Scientist: Our target is a B box-type domain-containing protein from the Solanaceae, or possibly one domain of it, and the binder is a 63-residue minibinder.

Target: MARDNELRPLWLEPLLDNNFYEHDCICEVHNQYCTFFCKMCKNKPLCESCWRVDAEAEHELHQFLQIFKVSEKASVRKADIESEVDVRKIQPYVINNHKVILLKPKGGNGGNPKCVICEGKIKDEFYDYCSVSCKIIGDTRQLDKVELAGKYNRRKRTPCRSPLL

Starting binder: QATISYRFKEKIEPSEETINKAISLALEEAGNEYEVKSYSIYRYKNKKGEITAAYITIRLKKQ

In silico complex, binder last:
């Protein structure tokens, strides 16, 4: 309970609840993808035009993340979250000389090497996870094993390809 | 290695006081295992050269 909350920031789940680079995550004023997320407010992300001009009062000295696209999927720069999120063993990609990691699985066929959670294909056997969301699931499972927490059901959830995850 | 970025509210050049405040917040959030390595100020300007937005990216190194 409290240990799970202490292992990840409160903004992480709200971040992952967004469908970045999908049709329901577009600013209606500027018709641009919403790609700036405020870690402090944890509310609807902003498009770049809104963030540069309009995001005035509510975002002063608030931490933000920019979300990038790699292979049609949302990603974040590893450096931008690694001070608060354990991102070890997540398959990175490189765009514009920055390491990025996927927020959610790409989907697709398994094979080796593969993500230990969703079984999606990954590029390098050194890594265990394809994305931030799968790393969180993996870390949660390890904490459950340590606590011997048989308290509640361990298999309610299906890790499948739900786009909302 | 690690970064934290903050957006400034004011549409002007950020003061030293505001910059130091952002650095203090970054260290508080990152924890004792990090130290500030550097920072960069980024500015967006309109065609008249007036600042419309600015932010700071603070780079942290694990000790």
């Amino acid at each position: 309970m409290a240990r799970d909350n202490e292992l990840r920031p409160l903004w992480l789940e709200p971040l992952l609840d967004n469908n970045f680079y999908e049709h329901d995550c577009i600013c209606e004023v500027h018709n641009q993808y919403c790609t700036f997320f405020c870690k402090m407010c944890k509310n609807k992300p902003l498009c770049e035009s809104c963030w540069r001009v309009d995001a005035e009062a509510e975002h002063e000295l608030h931490q933000f993340l920019q979300i990038f696209k790699v292979s049609e999927k949302a990603s974040v720069r590893k450096a931008d979250i690694e001070s608060e999120v354990d991102v070890r063993k997540i398959q990175p990609y490189v765009i514009n000389n920055h390491k990025v990691i996927l927020l959610k699985p790409k989907g697709g066929n398994g094979g080796n090497p593969k993500c230990v959670i969703c079984e999606g294909k990954i590029k390098d056997e050194f890594y265990d996870y394809c994305s931030v969301s799968c790393k969180i699931i993996g870390d949660t499972r390890q904490l459950d094993k340590v606590e011997l927490a048989g308290k509640y059901n361990r298999r309610k959830r299906t890790p499948c390809r739900s786009p909302l995850l | 290695q690690a970064t934290i970025s903050y957006r400034f509210k004011e549409k002007i050049e950020p003061s030293e006081e505001t910059i130091n405040k952002a650095i203090s917040l970054a260290l508080e959030e990152a924890g004792n295992e990090y130290e500030v390595k550097s920072y960069s100020i980024y500015r967006y300007k309109n065609k008249k050269g007036e600042i419309t937005a600015a932010y700071i990216t603070i780079r942290l190194k694990k000790q």

What does the site look like?

Colleague: The target offers hydrophobic side chains at Trp51, Leu61 and Phe64, among polar ones such as Arg52, Glu60, Gln63, Asp80 and Glu84. The binder's first strand pairs with the target's backbone at His62 and Phe64. All structures and outcomes here are computed, not measured.

Scientist: How would you classify glutamine in place of the binder's Glu29, in the first helix?

Colleague: Affinity-enhancing, by prediction. Glutamate sits near the target's Glu84, whereas neutral glutamine hydrogen-bonds to both Glu84 and Gln63. Relief of charge repulsion may contribute. This design becomes the reference, the best so far, on which swaps are made until another beats it.

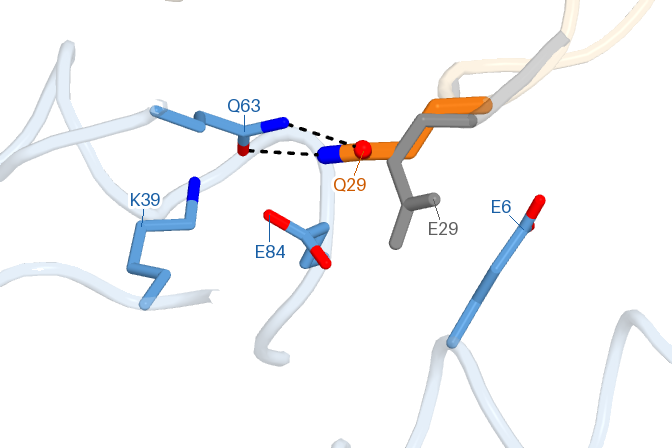
Glutamine (orange) in place of Glu29 (gray), with target residues including Gln63 and Glu84 in blue. Each close-up shows one of several predicted models, with close polar atoms joined by dashes; a bond that most other predictions lack is treated as absent in the text.

Scientist: Is tyrosine in place of Ala2, on the first strand, likely to harm binding?

Colleague: Yes, it is predicted to. Tyrosine touches the target's Ala79 and Ser83, but alanine's backbone hydrogen bond to target Glu82 disappears, and binder Gln29 no longer rests against target Glu84.

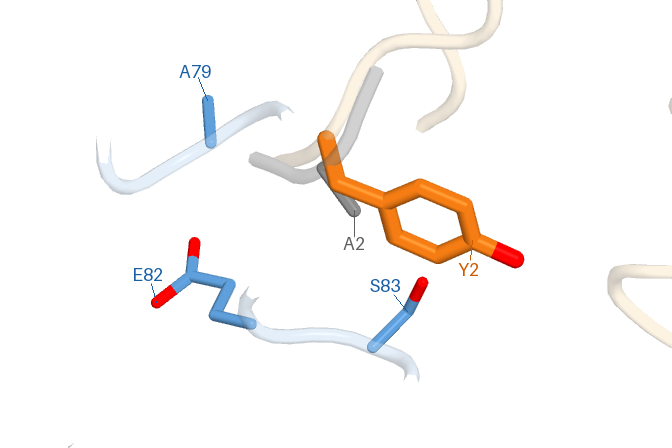
Tyrosine in place of Ala2, with target Ala79, Glu82 and Ser83.

Scientist: Will isoleucine in place of Leu25, in the helix, bind worse?

Colleague: Yes, worse in the prediction. Both only graze the target's Leu61, and the binder even gains contacts with target His59 and Arg52, so the contacts don't explain it.

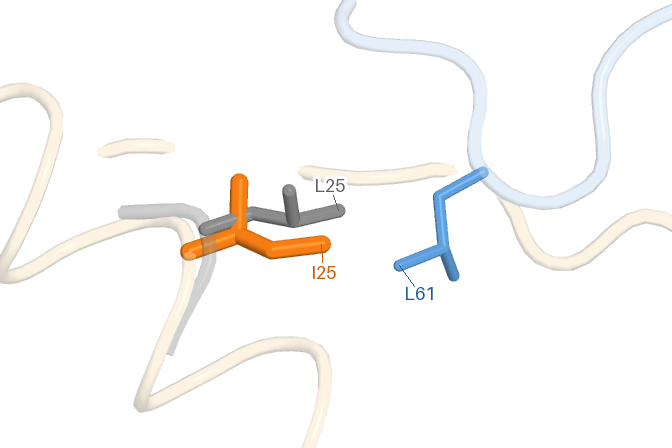
Isoleucine in place of Leu25, with target Leu61.

Scientist: Does phenylalanine in place of Arg7, on the first strand, enhance affinity?

Colleague: No, predicted affinity is greatly diminished. Arginine lies against the target's Trp51 and Phe64, hydrogen-bonds to the backbone of Trp51 and Arg52, and pairs backbones with His62. The variant cannot be placed reliably, perhaps because phenylalanine's ring donates no hydrogen bonds.

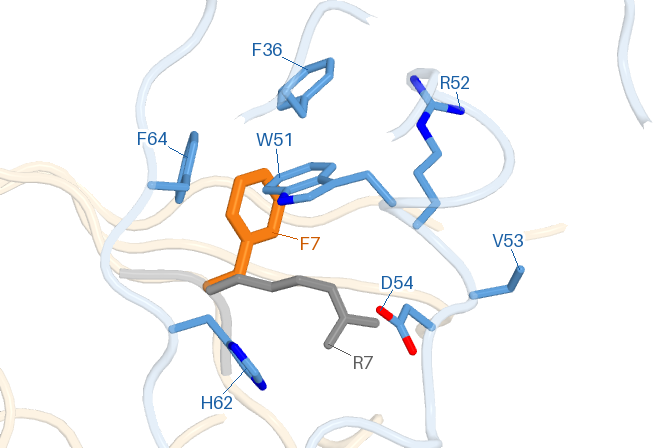
Phenylalanine in place of Arg7, overlaid on the earlier pose, with target Trp51, Arg52 and Phe64.

Scientist: How would you class asparagine in place of Thr18, in the helix?

Colleague: Strongly affinity-reducing, as modelled. Threonine brushes the target's Glu60 and Leu61, while asparagine keeps no lasting contact. A more polar side chain probably suits that leucine poorly.

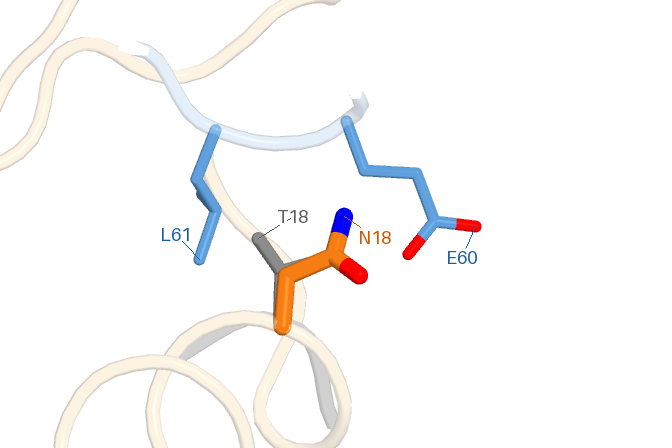
Asparagine in place of Thr18, with target Glu60 and Leu61.

Scientist: Is aspartate in place of Tyr55, on the third strand, likely to be harmful?

Colleague: Yes, the expected harm is large, and no dependable binding arrangement emerges. Tyrosine rests on the target's Trp51 and Phe64, and a small, charged group is presumably a poor partner for those rings.

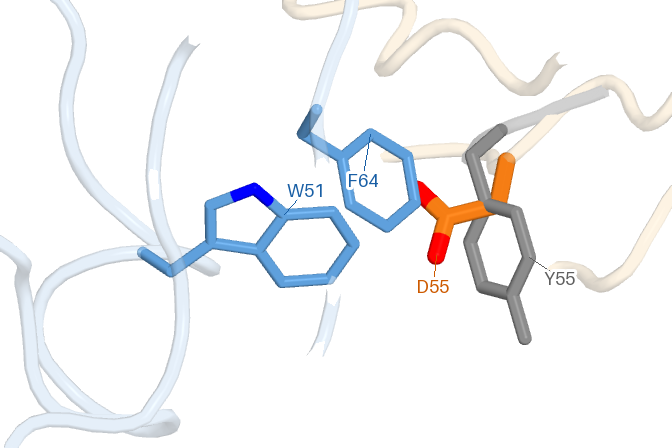
Aspartate in place of Tyr55, overlaid on the earlier pose, with target Trp51 and Phe64.

Scientist: Is proline in place of Ala30, in the helix, going to bind worse?

Colleague: No, about equally by prediction, so the reference stays. Either residue only skims the target's Ser83, though binder Thr3 loses a hydrogen bond to target Ala79.

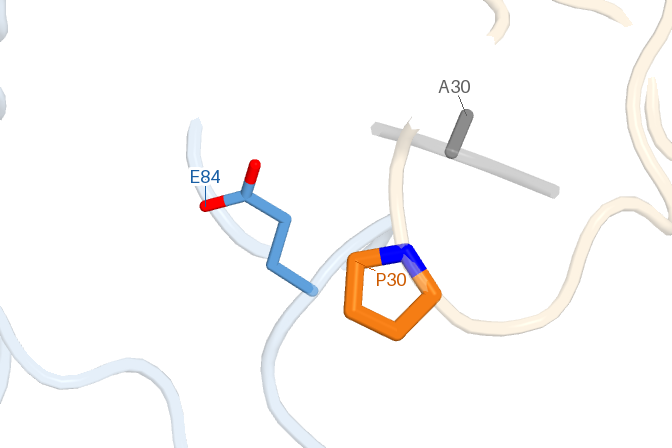
Proline in place of Ala30, the old binder overlaid on the new pose, with target Glu84.

Scientist: Does serine in place of Ala22, also helical, improve on the reference?

Colleague: No, computed affinity falls. Alanine's methyl group sits against the target's Leu61, which serine hardly reaches, and binder Tyr6 loses contact with target His62. This spot seems to prefer a nonpolar group.

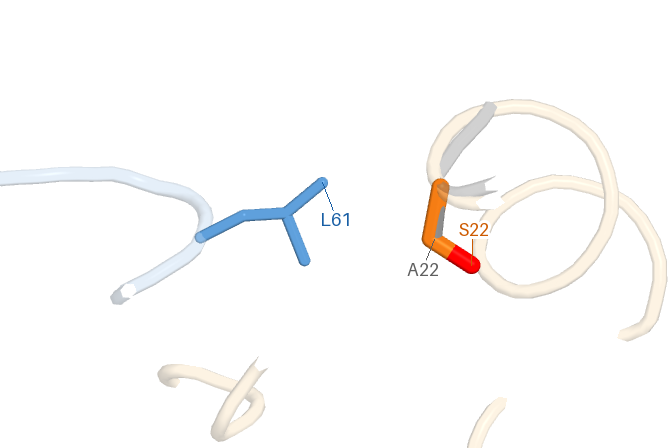
Serine in place of Ala22, the old binder overlaid on the new pose, with target Leu61.

Scientist: Is isoleucine in place of Thr18 enhancing, reducing or neutral?

Colleague: Predicted to be affinity-enhancing, and it joins Gln29 in the reference. Isoleucine settles against the target's Glu60 and Leu61, where threonine makes only glancing contact, and binder Thr52 gains a hydrogen bond to the backbone of target Arg52. Together with the asparagine result, this suggests position 18 rewards hydrophobic surface.

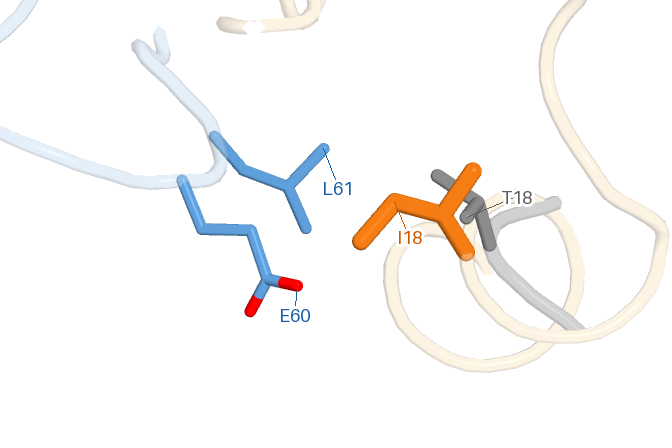
Isoleucine in place of Thr18, with target Glu60 and Leu61.

Scientist: On this reference, is tyrosine in place of Ala2 likely to hurt?

Colleague: Yes, modelled binding weakens. Tyrosine lies against the target's Glu82 and Ser83, but again the backbone hydrogen bond to Glu82 goes. The bulky ring may displace the strand's end.

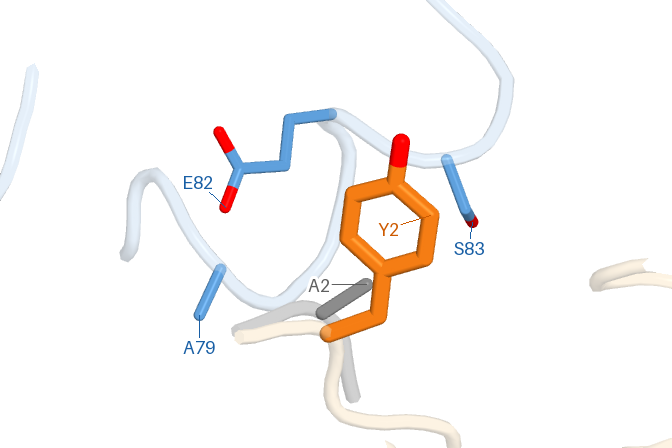
Tyrosine in place of Ala2, with target Ala79, Glu82 and Ser83.

Scientist: Will glutamate in place of Lys9, in the loop after the first strand, bind worse?

Colleague: Yes, far worse by prediction, with no trustworthy placement. Lysine contacts the target's Ala57, His59 and Glu60, and pairs backbones with Glu60. Reversing its charge plausibly repels that glutamate.

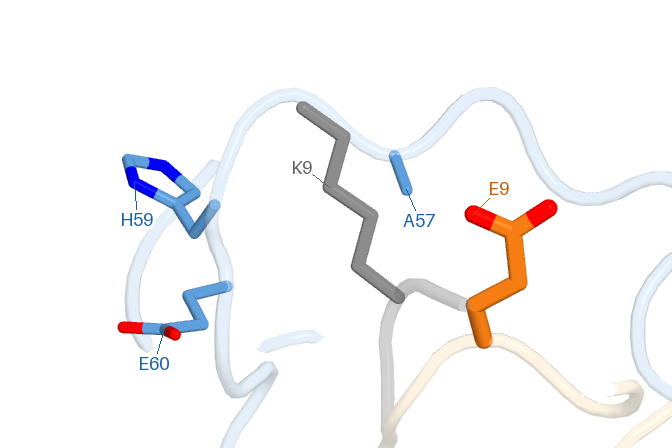
Glutamate in place of Lys9, overlaid on the earlier pose, with target Ala57, His59 and Glu60.

Scientist: Does tyrosine in place of Arg7, together with glutamate in place of Lys9, enhance affinity?

Colleague: No, expected affinity drops sharply, and the binder's position becomes uncertain. This replaces both the arginine lying on target Trp51 and Phe64 and the lysine beside target Glu60. The glutamate swap is very damaging alone, so tyrosine's share is unclear.

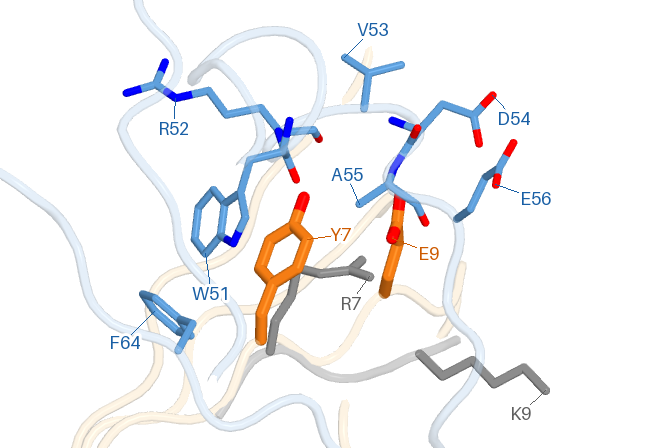
Tyrosine and glutamate in place of Arg7 and Lys9, overlaid on the earlier pose, with target Trp51, Glu56 and Phe64.

Scientist: Where does glutamine in place of Ile4, on the first strand, fall?

Colleague: It is predicted to reduce affinity greatly, leaving no convincing complex. Isoleucine leans on the target's Gln63, and its branched, nonpolar side chain may also steady the pairing strand.

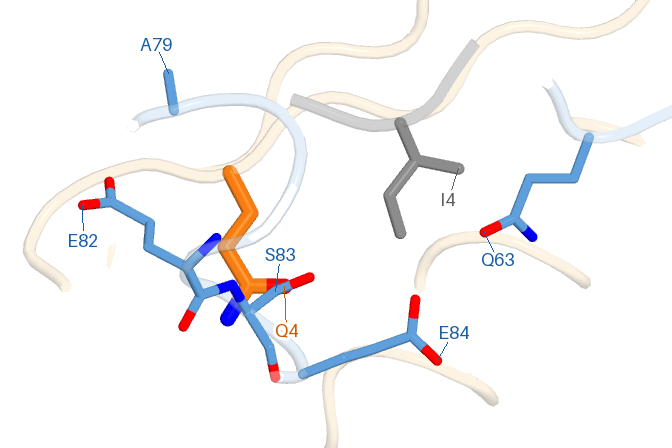
Glutamine in place of Ile4, overlaid on the earlier pose, with target Gln63, Ser83 and Glu84.

Scientist: Are serine in place of Thr3 and phenylalanine in place of Arg7 likely to be harmful together?

Colleague: Yes, severely in the prediction, which settles on no clear arrangement. Threonine hydrogen-bonds to the target's Ala79 and Asp80, and arginine covers its Trp51 and Phe64. Phenylalanine alone is very costly on an earlier reference, so serine cannot be singled out.

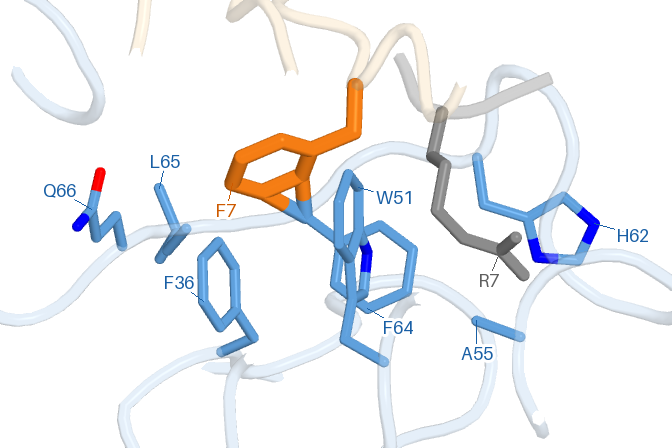
Phenylalanine in place of Arg7, with target Trp51, His62 and Phe64.

Scientist: Is leucine in place of Gln29 going to bind worse?

Colleague: Yes, much worse as computed, without a reliable placement. Glutamine hydrogen-bonds to the target's Gln63 and Glu84, and leucine's projecting hydrophobic side chain may fit that polar patch badly.

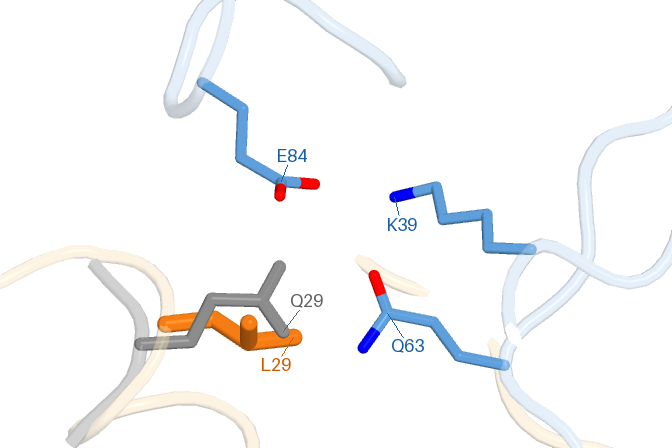
Leucine in place of Gln29, overlaid on the earlier pose, with target Lys39, Gln63 and Glu84.

Scientist: Do aspartate in place of Glu10, in the loop, and tyrosine in place of Ala53, on the third strand, enhance affinity?

Colleague: Yes, predicted affinity is enhanced, and both enter the reference. Alanine touches only the target's Arg52, while tyrosine also lies against Trp51 and hydrogen-bonds to it. Aspartate grazes target Arg52 and Val53, where glutamate has no stable contact. Meanwhile binder Lys11, Tyr44 and Thr52 lose contacts with target Val53, Trp51 and Arg52, respectively. Neither swap appears alone, so neither gets the credit.

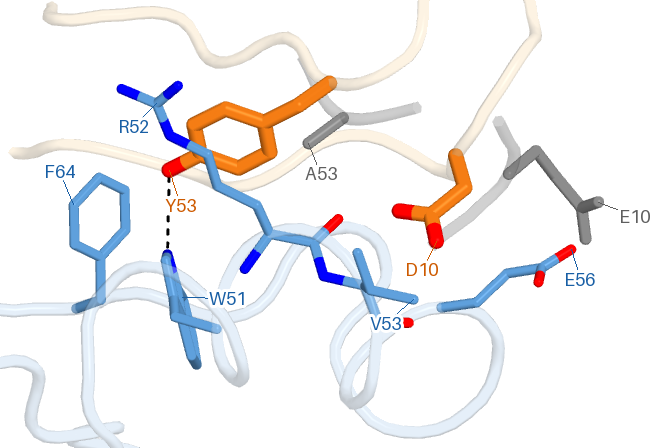
Tyrosine and aspartate in place of Ala53 and Glu10, with target Trp51, Arg52 and Val53.

Scientist: How would you classify glutamate in place of Tyr44, on the second strand?

Colleague: Heavily affinity-reducing in the model, with the complex left uncertain. Tyrosine lies along the target's Arg52, and an opposite charge apparently cannot stand in for the ring's broad surface.

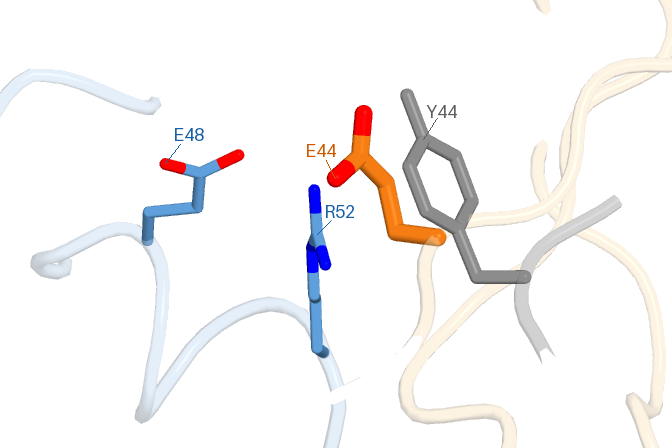
Glutamate in place of Tyr44, overlaid on the earlier pose, with target Glu48 and Arg52.

Scientist: Is serine in place of Thr3, with threonine in place of Ser5, likely to harm binding?

Colleague: Yes, the predicted loss is large, and the binder finds no assured position. Thr3 hydrogen-bonds to target Ala79 and Asp80, while Ser5 touches target Phe64 and pairs with its backbone. Each swap changes just a methyl group, suggesting a tight fit, but either or both could be responsible.

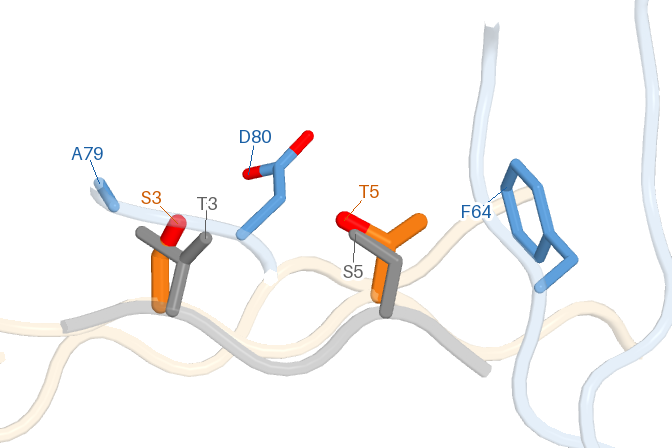
Serine and threonine in place of Thr3 and Ser5, overlaid on the earlier pose, with target Phe64, Ala79 and Asp80.

Scientist: Will proline in place of Gln29 bind worse?

Colleague: No, about equally by prediction, so glutamine stays. Proline rests against the target's Glu84 without glutamine's hydrogen bonds, so those seem dispensable. Binder Ala2, Thr3 and Arg7 also lose hydrogen bonds, perhaps offset by new contacts from Tyr6 and Lys9 to target His62, His59 and Glu60.

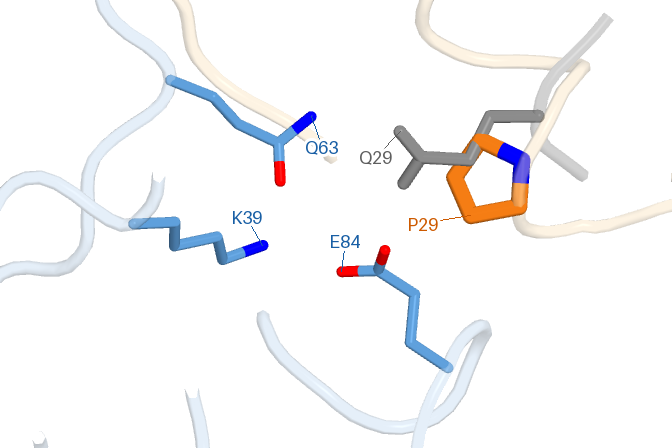
Proline in place of Gln29, with target Lys39, Gln63 and Glu84.

Scientist: Which design is best overall?

Colleague: The one carrying Asp10, Ile18, Gln29 and Tyr53. It is predicted to bind far better than the start, with a confidently modelled interface.

Final binder: QATISYRFKDKIEPSEEIINKAISLALEQAGNEYEVKSYSIYRYKNKKGEITYAYITIRLKKQ

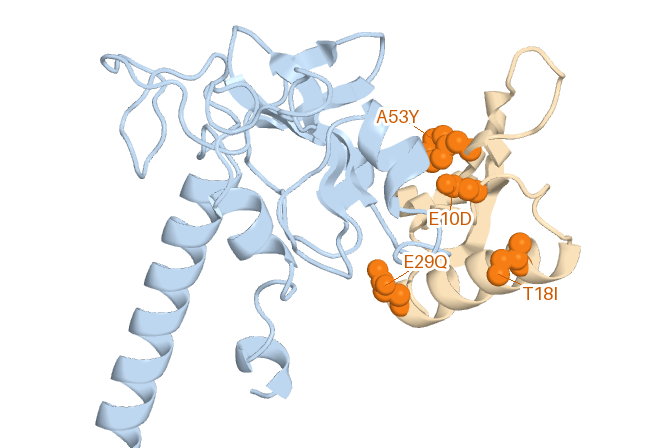
The final complex, target pale blue and binder pale orange, with changed side chains as orange spheres.

Scientist: So what does this target want from a binder?

Colleague: The predictions favor a first strand that pairs with the target's backbone, keeping small Ala2, the combination of Thr3 and Ser5, nonpolar Ile4, and Arg7 reaching across target Trp51 and Phe64. They favor binder tyrosines at 44 and 55 against target Arg52 and Phe64, with Tyr53 supported only alongside Asp10. Binder Lys9 suits target Glu60, nonpolar Ile18 and Ala22 suit the area around target Leu61, and glutamine or proline at 29 suits target Glu84.

On the binder, they argue against acidic residues at 9, 29, 44 and 55, tyrosine at 2, phenylalanine at 7, more polar side chains at 4, 18 and 22, isoleucine at 25 and leucine at 29.